# Side chains at a minibinder's interface with a GGDEF domain-containing protein

The target was a GGDEF domain-containing protein from a Flavobacteriales bacterium.

Target sequence: MSEGLSTTGGGLVPWLDRAEVLAATVAQLRKDLNAPELQLPDPGDGAFESLRAQVLPVMEERHRQGQHALGVVLYRVDLPEAHAKRSMAAGGLPELAGQVVLRALQKVLTRMRYAALSGSE

Starting binder sequence: MTAEEKAEKFFSLLEKALEIDEDDISTELYNNLWAAYQDVFFNIDESKKVLEAKGSEIKEKIKKAEESGKSFLVEILKGFELFLKFASQ

Folding the sequences together gives this model.
Amino acid sequence: MSEGLSTTGGGLVPWLDRAEVLAATVAQLRKDLNAPELQLPDPGDGAFESLRAQVLPVMEERHRQGQHALGVVLYRVDLPEAHAKRSMAAGGLPELAGQVVLRALQKVLTRMRYAALSGSE
Amino acid sequence: MTAEEKAEKFFSLLEKALEIDEDDISTELYNNLWAAYQDVFFNIDESKKVLEAKGSEIKEKIKKAEESGKSFLVEILKGFELFLKFASQ
């Protein structure tokens, strides 16, 4: 039933079926969130939700620490403030956590595409 | 979808986002733009031709996005501009 639940951000989620994309996304999240404990889920249908569930408590802690601490995290993730505010209004920290995962995925896909185009790896 | 259809979808969403005040851009439209961007970006050879045809339009729209303060659109469009630079090598 997961295919019908995603908003338009769901078009990115299937990329997590690829093991190398998933691994790079987890590495990106560990770096951006300063959370080396994040665990690599199995590739496939549950990967996005697993990452969102792991990211959520990180976001909750930063939110509890205050607006400045949350803002630093969003800056490191490179999530626009306006979009973060809209995400919070739409579904709170669980929605924001999902958008953080999607942004990390976006950065990974962009980096991998540039590497392929350069032919240097 | 073909690379042309994916590009048409992206530019349609882009035009909508450029006409709306940033505070009114829904989470759905924002996410749709990112998804459409990645769909175009990952259809390398076919997207290259379509994006090359749009080169001057992309530059014009970067200016519009900058003037309206829509930094996420600037990021997306400069990503395409950089991609075209690599693809023209």
């Amino acid at each position: 039933m997961s295919e019908g639940l995603s908003t338009t951000g769901g078009g990115l989620v299937p990329w997590l079926d690829r093991a190398e994309v998933l691994a790079a996304t987890v590495a990106q999240l560990r770096k951006d969130l300063n959370a080396p404990e994040l665990q690599l889920p199995d590739p496939g249908d549950g990967a996005f939700e697993s990452l969102r569930a792991q990211v959520l408590p990180v976001m909750e802690e930063r939110h509890r620490q205050g607006q400045h601490a949350l803002g630093v995290v969003l800056y490191r993730v490179d999530l626009p403030e306006a979009h973060a505010k809209r995400s919070m209004a739409a579904g709170g920290l669980p929605e924001l956590a999902g958008q953080v995962v999607l942004r990390a995925l976006q950065k990974v896909l962009t980096r991998m595409r540039y590497a392929a185009l350069s032919g240097s790896e | 979808m073909t690379a042309e259809e994916k590009a048409e979808k992206f530019f349609s969403l882009l035009e909508k986002a450029l006409e709306i005040d940033e505070d009114d851009i829904s989470t759905e439209l924002y996410n749709n733009l990112w998804a459409a961007y990645q769909d175009v970006f990952f259809n390398i050879d076919e997207s290259k031709k379509v994006l090359e045809a749009k080169g001057s339009e992309i530059k014009e729209k970067i200016k519009k996005a900058e003037e309206s303060g829509k930094s996420f659109l600037v990021e997306i469009l400069k990503g395409f501009e950089l991609f075209l630079k690599f693809a023209s090598q």

All structures and binding outcomes here were computed, and none was measured in an assay.

## Helices 2 and 4 and the nearby loop

The first design carried N31Y, and the predicted verdict was an impaired binder. N31, on binder helix 2, had rested against target G9, whereas the variant could not be placed reliably. An aromatic ring may have been too bulky beside this glycine-rich target loop. The starting design remained the incumbent, the best so far and the parent of the next design.

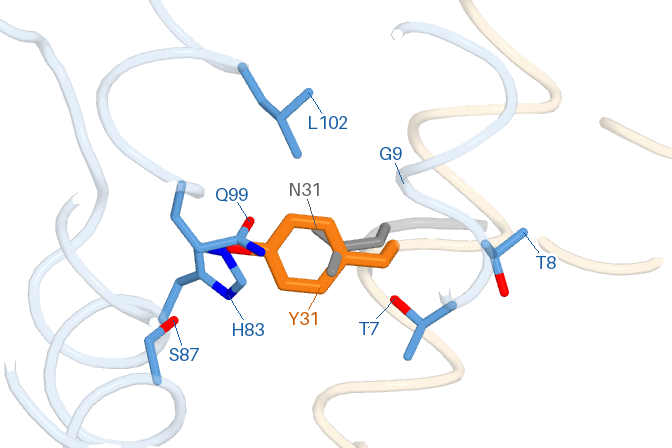
N31Y overlaid on the earlier pose near target G9 and Q99, with the old side chain gray, the new one orange and target residues blue. The close-ups each come from a single predicted structure, whose polar contacts are dashed; the discussion ignores those that don't recur across predictions.

In predicted binding, N32Q/L82V was inferior to the incumbent. Binder N32 had no consistent partner, while L82, on helix 4, had leaned on target Y114. The shorter valine may have fallen short of that ring, but no dependable complex emerged to show it.

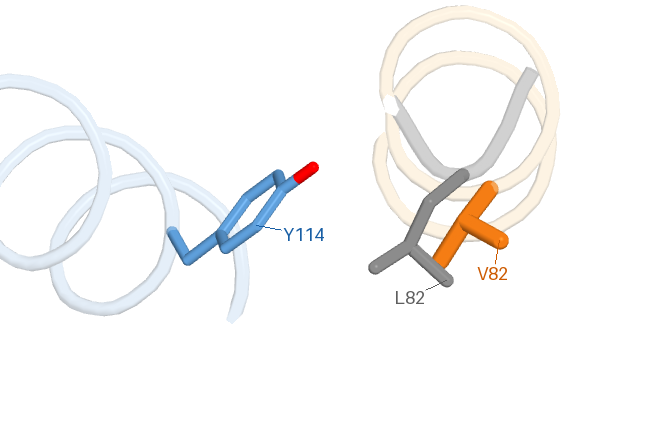
L82V overlaid on the earlier pose beside target Y114.

With I25N/L82H, predicted binding deteriorated relative to the incumbent. Binder I25 had hydrogen-bonded to target R86 through its backbone, which asparagine could in principle also do. Both substitutions made hydrophobic positions more polar, including the one against target Y114, but the binder's uncertain placement left the cause open.

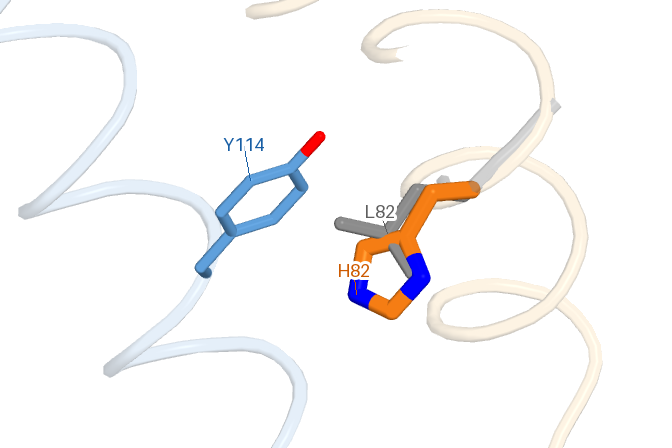
L82H superimposed on the earlier pose next to target Y114.

W34H/F86A seemed to hurt modelled binding. Binder W34 had lain against target R103 and Q106, and binder F86 against target L117. Shrinking both side chains plausibly removed useful contact surface, although the variant gave no trustworthy arrangement to inspect.

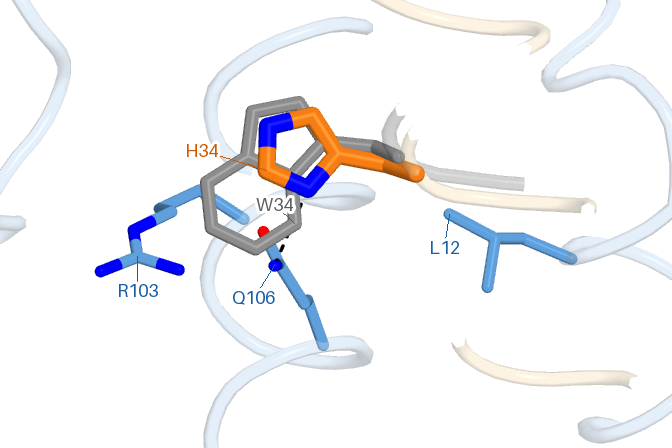
W34H with target L12, R103 and Q106.

For W34E/F41Y, the computed verdict was a weaker binder. One substitution replaced the broad tryptophan ring with a charge, and the other added a hydroxyl to a ring that had touched target T110, R113 and Y114. The binding mode was unresolved, and neither could be blamed alone.

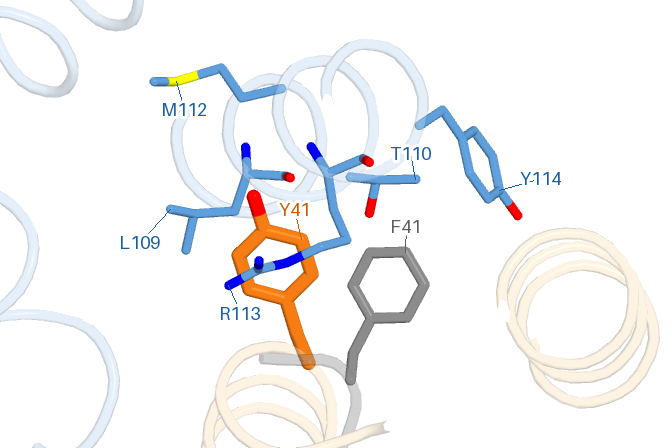
F41Y overlaid on the earlier pose among target T110, R113 and Y114.

T27E/N31L was predicted to make the binder inferior to the incumbent. Binder T27 had met target H83, and binder N31 had met target G9. Small, neutral polar side chains may have suited this region better, but without a reliable complex that remained a guess.

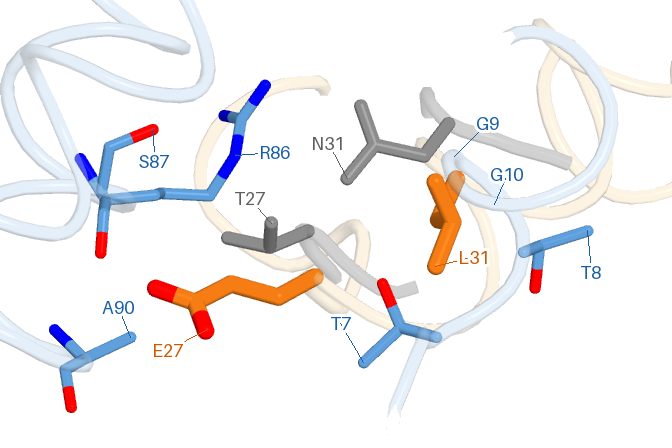
T27E/N31L laid onto the earlier pose near target G9, R86 and S87.

Relative to the incumbent, E75Q weakened predicted binding. Binder E75 had formed a salt bridge with target R103 while lying near the like charge of target D78. Glutamine removed the charge at almost the same size, and the binder no longer settled convincingly, suggesting that the attraction had outweighed the repulsion.

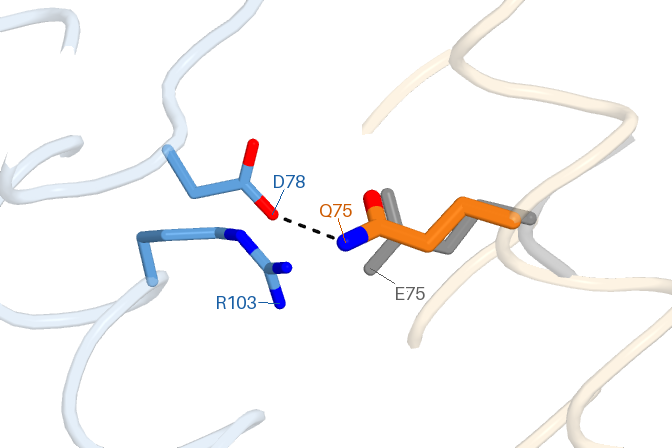
E75Q with target D78 and R103.

## The target helix around R113

F41M seemed to help predicted binding, and this design became the incumbent. Where phenylalanine had touched target T110, R113 and Y114, methionine kept only R113, and binder E22 gained contact with target A82. A flexible chain may have fitted more comfortably than a rigid ring, so a shorter list of neighbours need not mean a poorer fit.

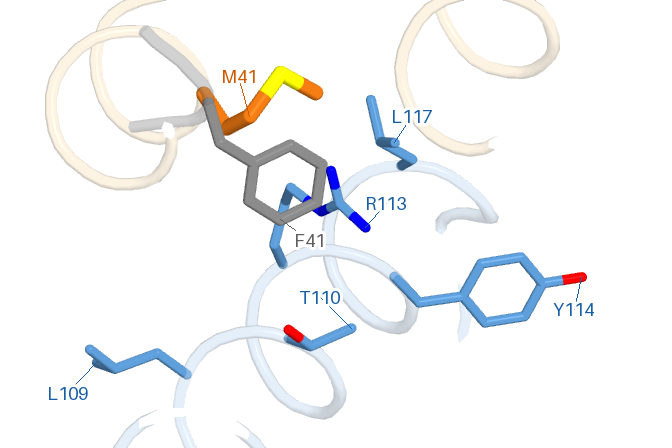
F41M beside target T110, R113 and Y114.

For D45E/F86L, the predicted verdict was a greatly improved binder, and both substitutions were carried forward with M41. In the F41M design, binder F86 had lacked a steady partner, whereas L86 nestled against target Y114 and L117. Binder F83 also gained target T110. Binder E45 only grazed target L117, where D45 had made no lasting contact. Leucine's hydrophobic fit looked the likelier cause, but it was never tested alone.

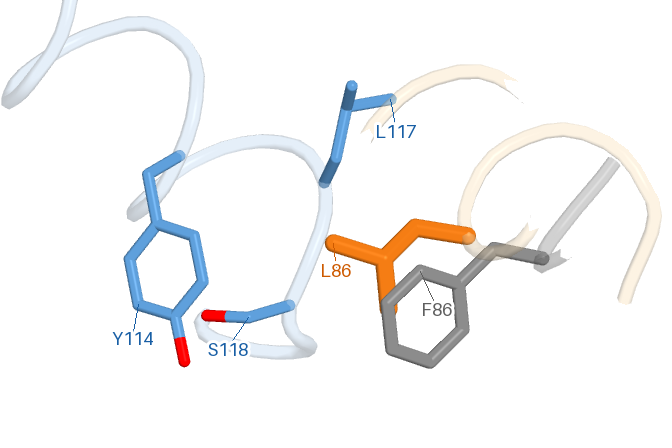
F86L with target Y114, L117 and S118.

## The binder loop and the start of helix 2

In modelled binding, D23E/T27N fell below the incumbent. Binder position 23 kept its backbone hydrogen bond to target R86, while N27 retained contact with target H83, added a hydrogen bond to it and touched R86. Binder E22 gained a backbone bond to R86, but binder N31 lost target G9. These mostly added contacts did not explain the decline.

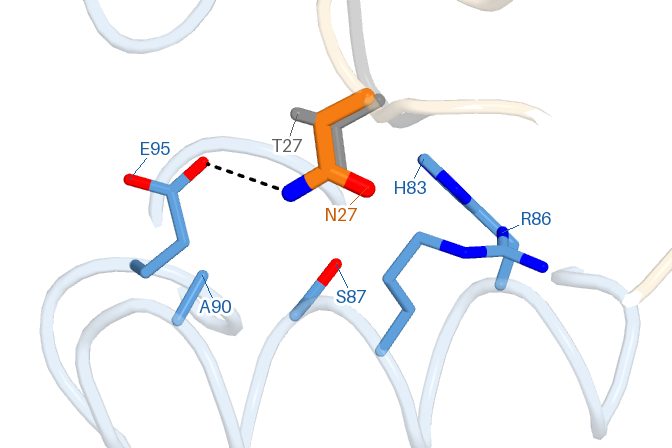
T27N near target H83, R86 and S87.

With N31D/A35N, predicted binding deteriorated sharply. Binder D31 kept the hydrogen bond to target Q99 but lost G9. Binder A35 had sat snugly against target G10, G11 and L12, whereas N35 merely brushed that stretch. Glycines allow a close approach, which a larger polar side chain may have prevented, though the new charge could also have mattered.

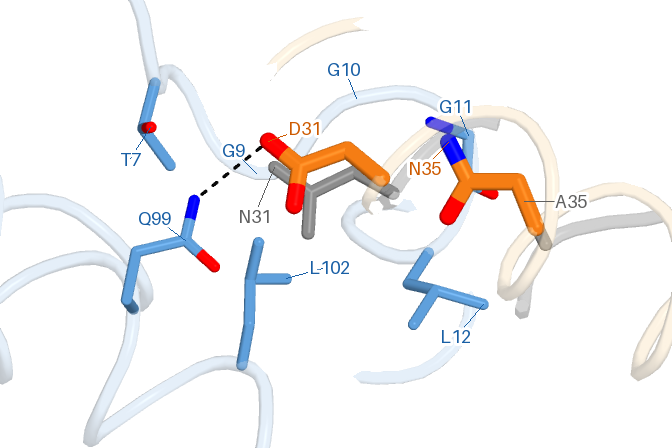
N31D/A35N beside target G9, G10, G11, L12 and Q99.

## Contacts around target T110 and H83

M41E seemed to hurt predicted binding badly. Like methionine, glutamate lay against target R113, but it formed no salt bridge, and binder N31 lost target G9. An arginine offers a hydrocarbon stem as well as a charged tip, and the nonpolar methionine probably suited that stem better.

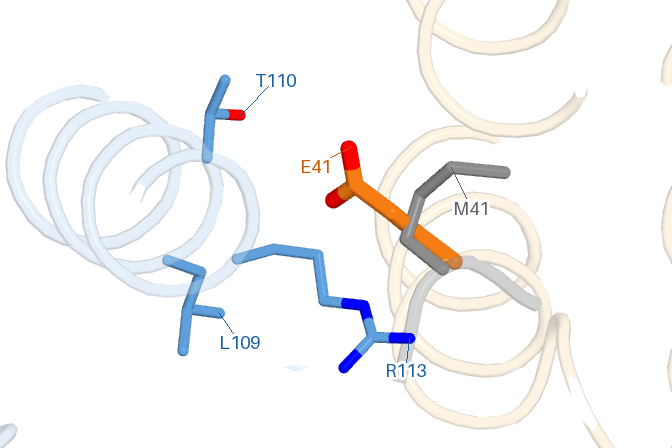
M41E with target L109, T110 and R113.

The computed verdict on F83L was a severely impaired binder. Leucine still met target R113, Y114 and L117 but no longer reached T110. Because this substitution came alone, it suggested that hydrophobicity was not enough here and that the ring's size and shape mattered.

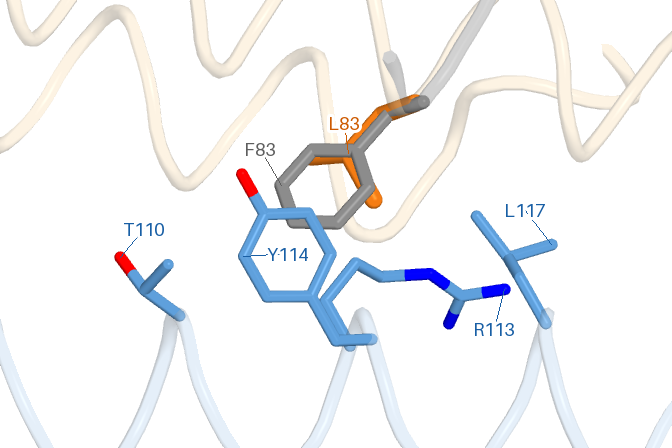
F83L among target T110, R113, Y114 and L117.

T27N/F72D was expected to bind far less well than the incumbent. Binder N27 traded target H83 for contact with R86 and hydrogen bonds to S87 and E95. Binder F72 had only skimmed target P80, while D72 pressed against it and formed a salt bridge with R86. However, binder D23, Y30 and A35 lost their links to target R86, P80 and L12, respectively. The new polar bonds, which compete with water, may not have repaid those losses.

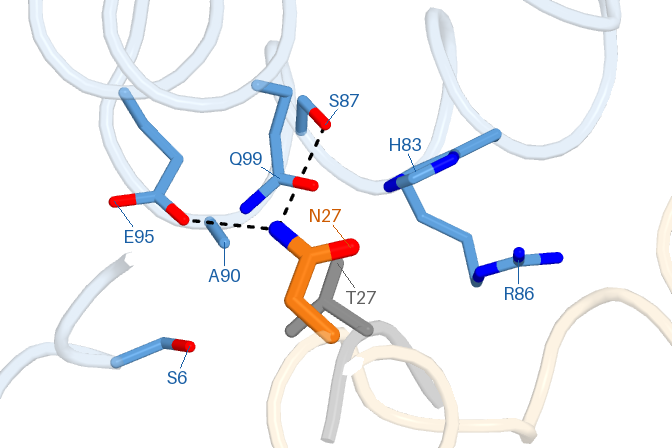
T27N with target H83, R86, S87 and E95.

## The patch at target L12, W15 and L109

Relative to the incumbent, Q38N/F42E greatly reduced predicted binding. Binder Q38 had touched target L12 and L109 and hydrogen-bonded to T110, while binder F42 had covered target W15, L109 and R113. The variant found no credible placement. A shorter amide and a carboxylate were probably poor partners for this largely hydrophobic surface.

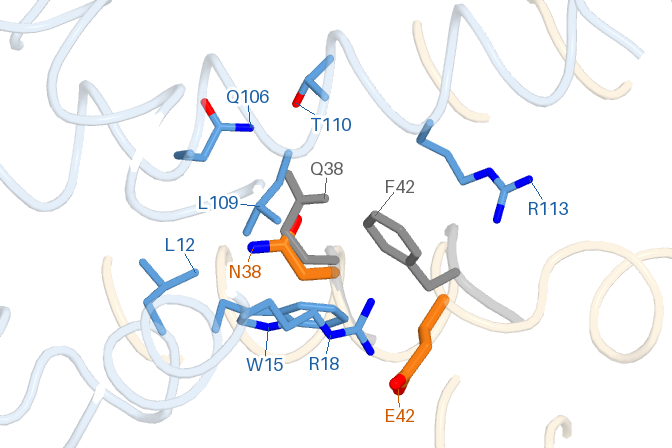
Q38N/F42E overlaid on the earlier pose near target L12, W15, L109 and R113.

Q38I/F42Y seemed to help modelled binding greatly, and this design became the incumbent. Binder I38 gave up the hydrogen bond to target T110 but added W15 to its contacts with L12 and L109. Binder Y42 kept phenylalanine's neighbours and added hydrogen bonds to the backbone of target L109 and R113. Better hydrophobic packing, the new bonds or both may have contributed, even as binder N31 lost target G9.

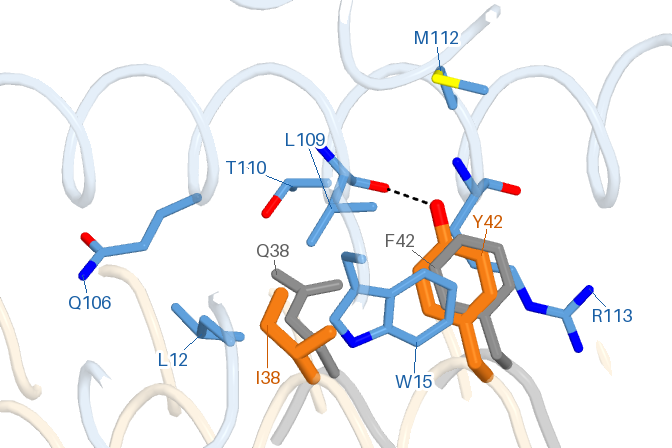
Q38I/F42Y with target L12, W15, L109 and R113.

## Around target H83 and the charged side chains

For T27Y/M41D, the predicted verdict was a much weaker binder. Binder Y27 kept threonine's neighbours and reached further, hydrogen-bonding to target E95 and Q99. Binder D41 gained a salt bridge with target R113, but both it and binder F83 lost target T110, and binder Y42 lost its bond to the R113 backbone. As with M41E, an acid at position 41 was a plausible culprit, though tyrosine's share was unknown.

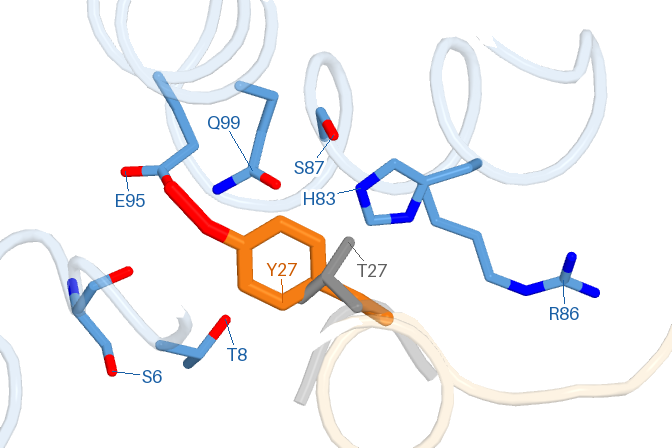
T27Y among target H83, R86, E95 and Q99.

In computed binding, Y30A/E75R was far inferior to the incumbent. Binder Y30 had rested on target P80 and H83, and binder E75 had paired with target R103. The binder now shifted, placing A30 against target Y114 and R75 in a salt bridge with target E121, while contacts with target A82, H83 and R86 were lost. Removing the ring, reversing the charge or both may have undermined the original placement.

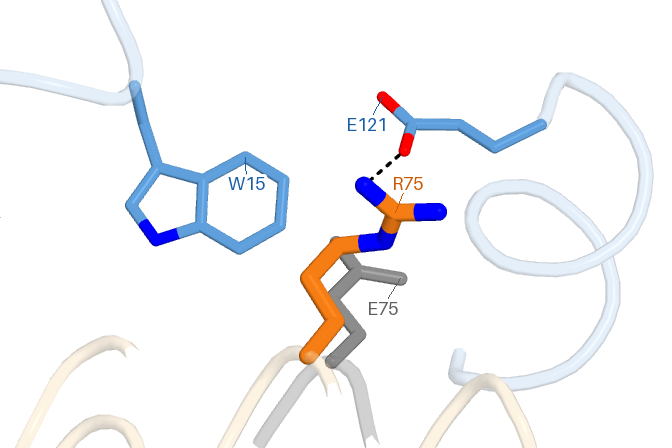
E75R near target W15 and E121, with the old binder laid onto the new pose.

## The whole interface

The best design overall carried Q38I/F41M/F42Y/D45E/F86L. It was predicted to bind far better than the start, with a confidently modelled interface.

Final binder sequence: MTAEEKAEKFFSLLEKALEIDEDDISTELYNNLWAAYIDVMYNIEESKKVLEAKGSEIKEKIKKAEESGKSFLVEILKGFELFLKLASQ

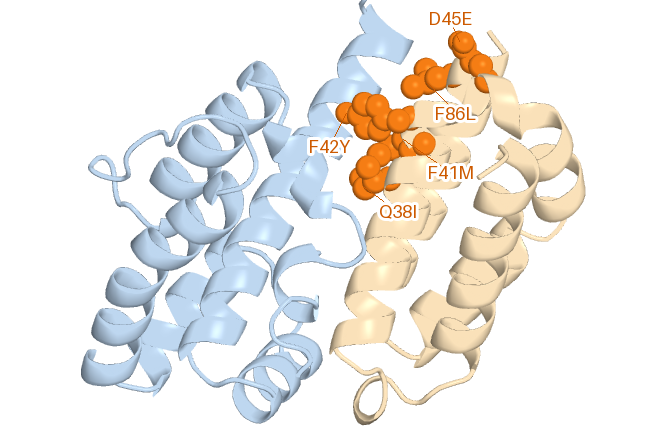
The final complex, with the target pale blue, the binder pale orange and side chains that differ from the start as orange spheres.

The predictions favored a mostly hydrophobic face spanning binder helices 2 and 4. Against target L12, W15 and L109, they preferred a branched aliphatic residue at 38 together with a hydrogen-bonding aromatic at 42. Along target T110 to L117, they favored flexible methionine at 41, a full aromatic ring at 83 and leucines at 82 and 86, with the evidence for the leucines coming from paired substitutions.

Around that face, they favored keeping the binder's acidic E75 opposite target R103 and its compact N31 near target Q99. Paired substitutions also pointed to retaining the binder's small T27 and A35 and aromatic Y30 and W34, while its loop held target R86 through backbone hydrogen bonds. The changes to avoid, on these predictions, were acids at 41 and probably 42, bulk beside the target's glycine loop, loss of the negative charge at 75, and new polar bonds gained at the expense of existing packing.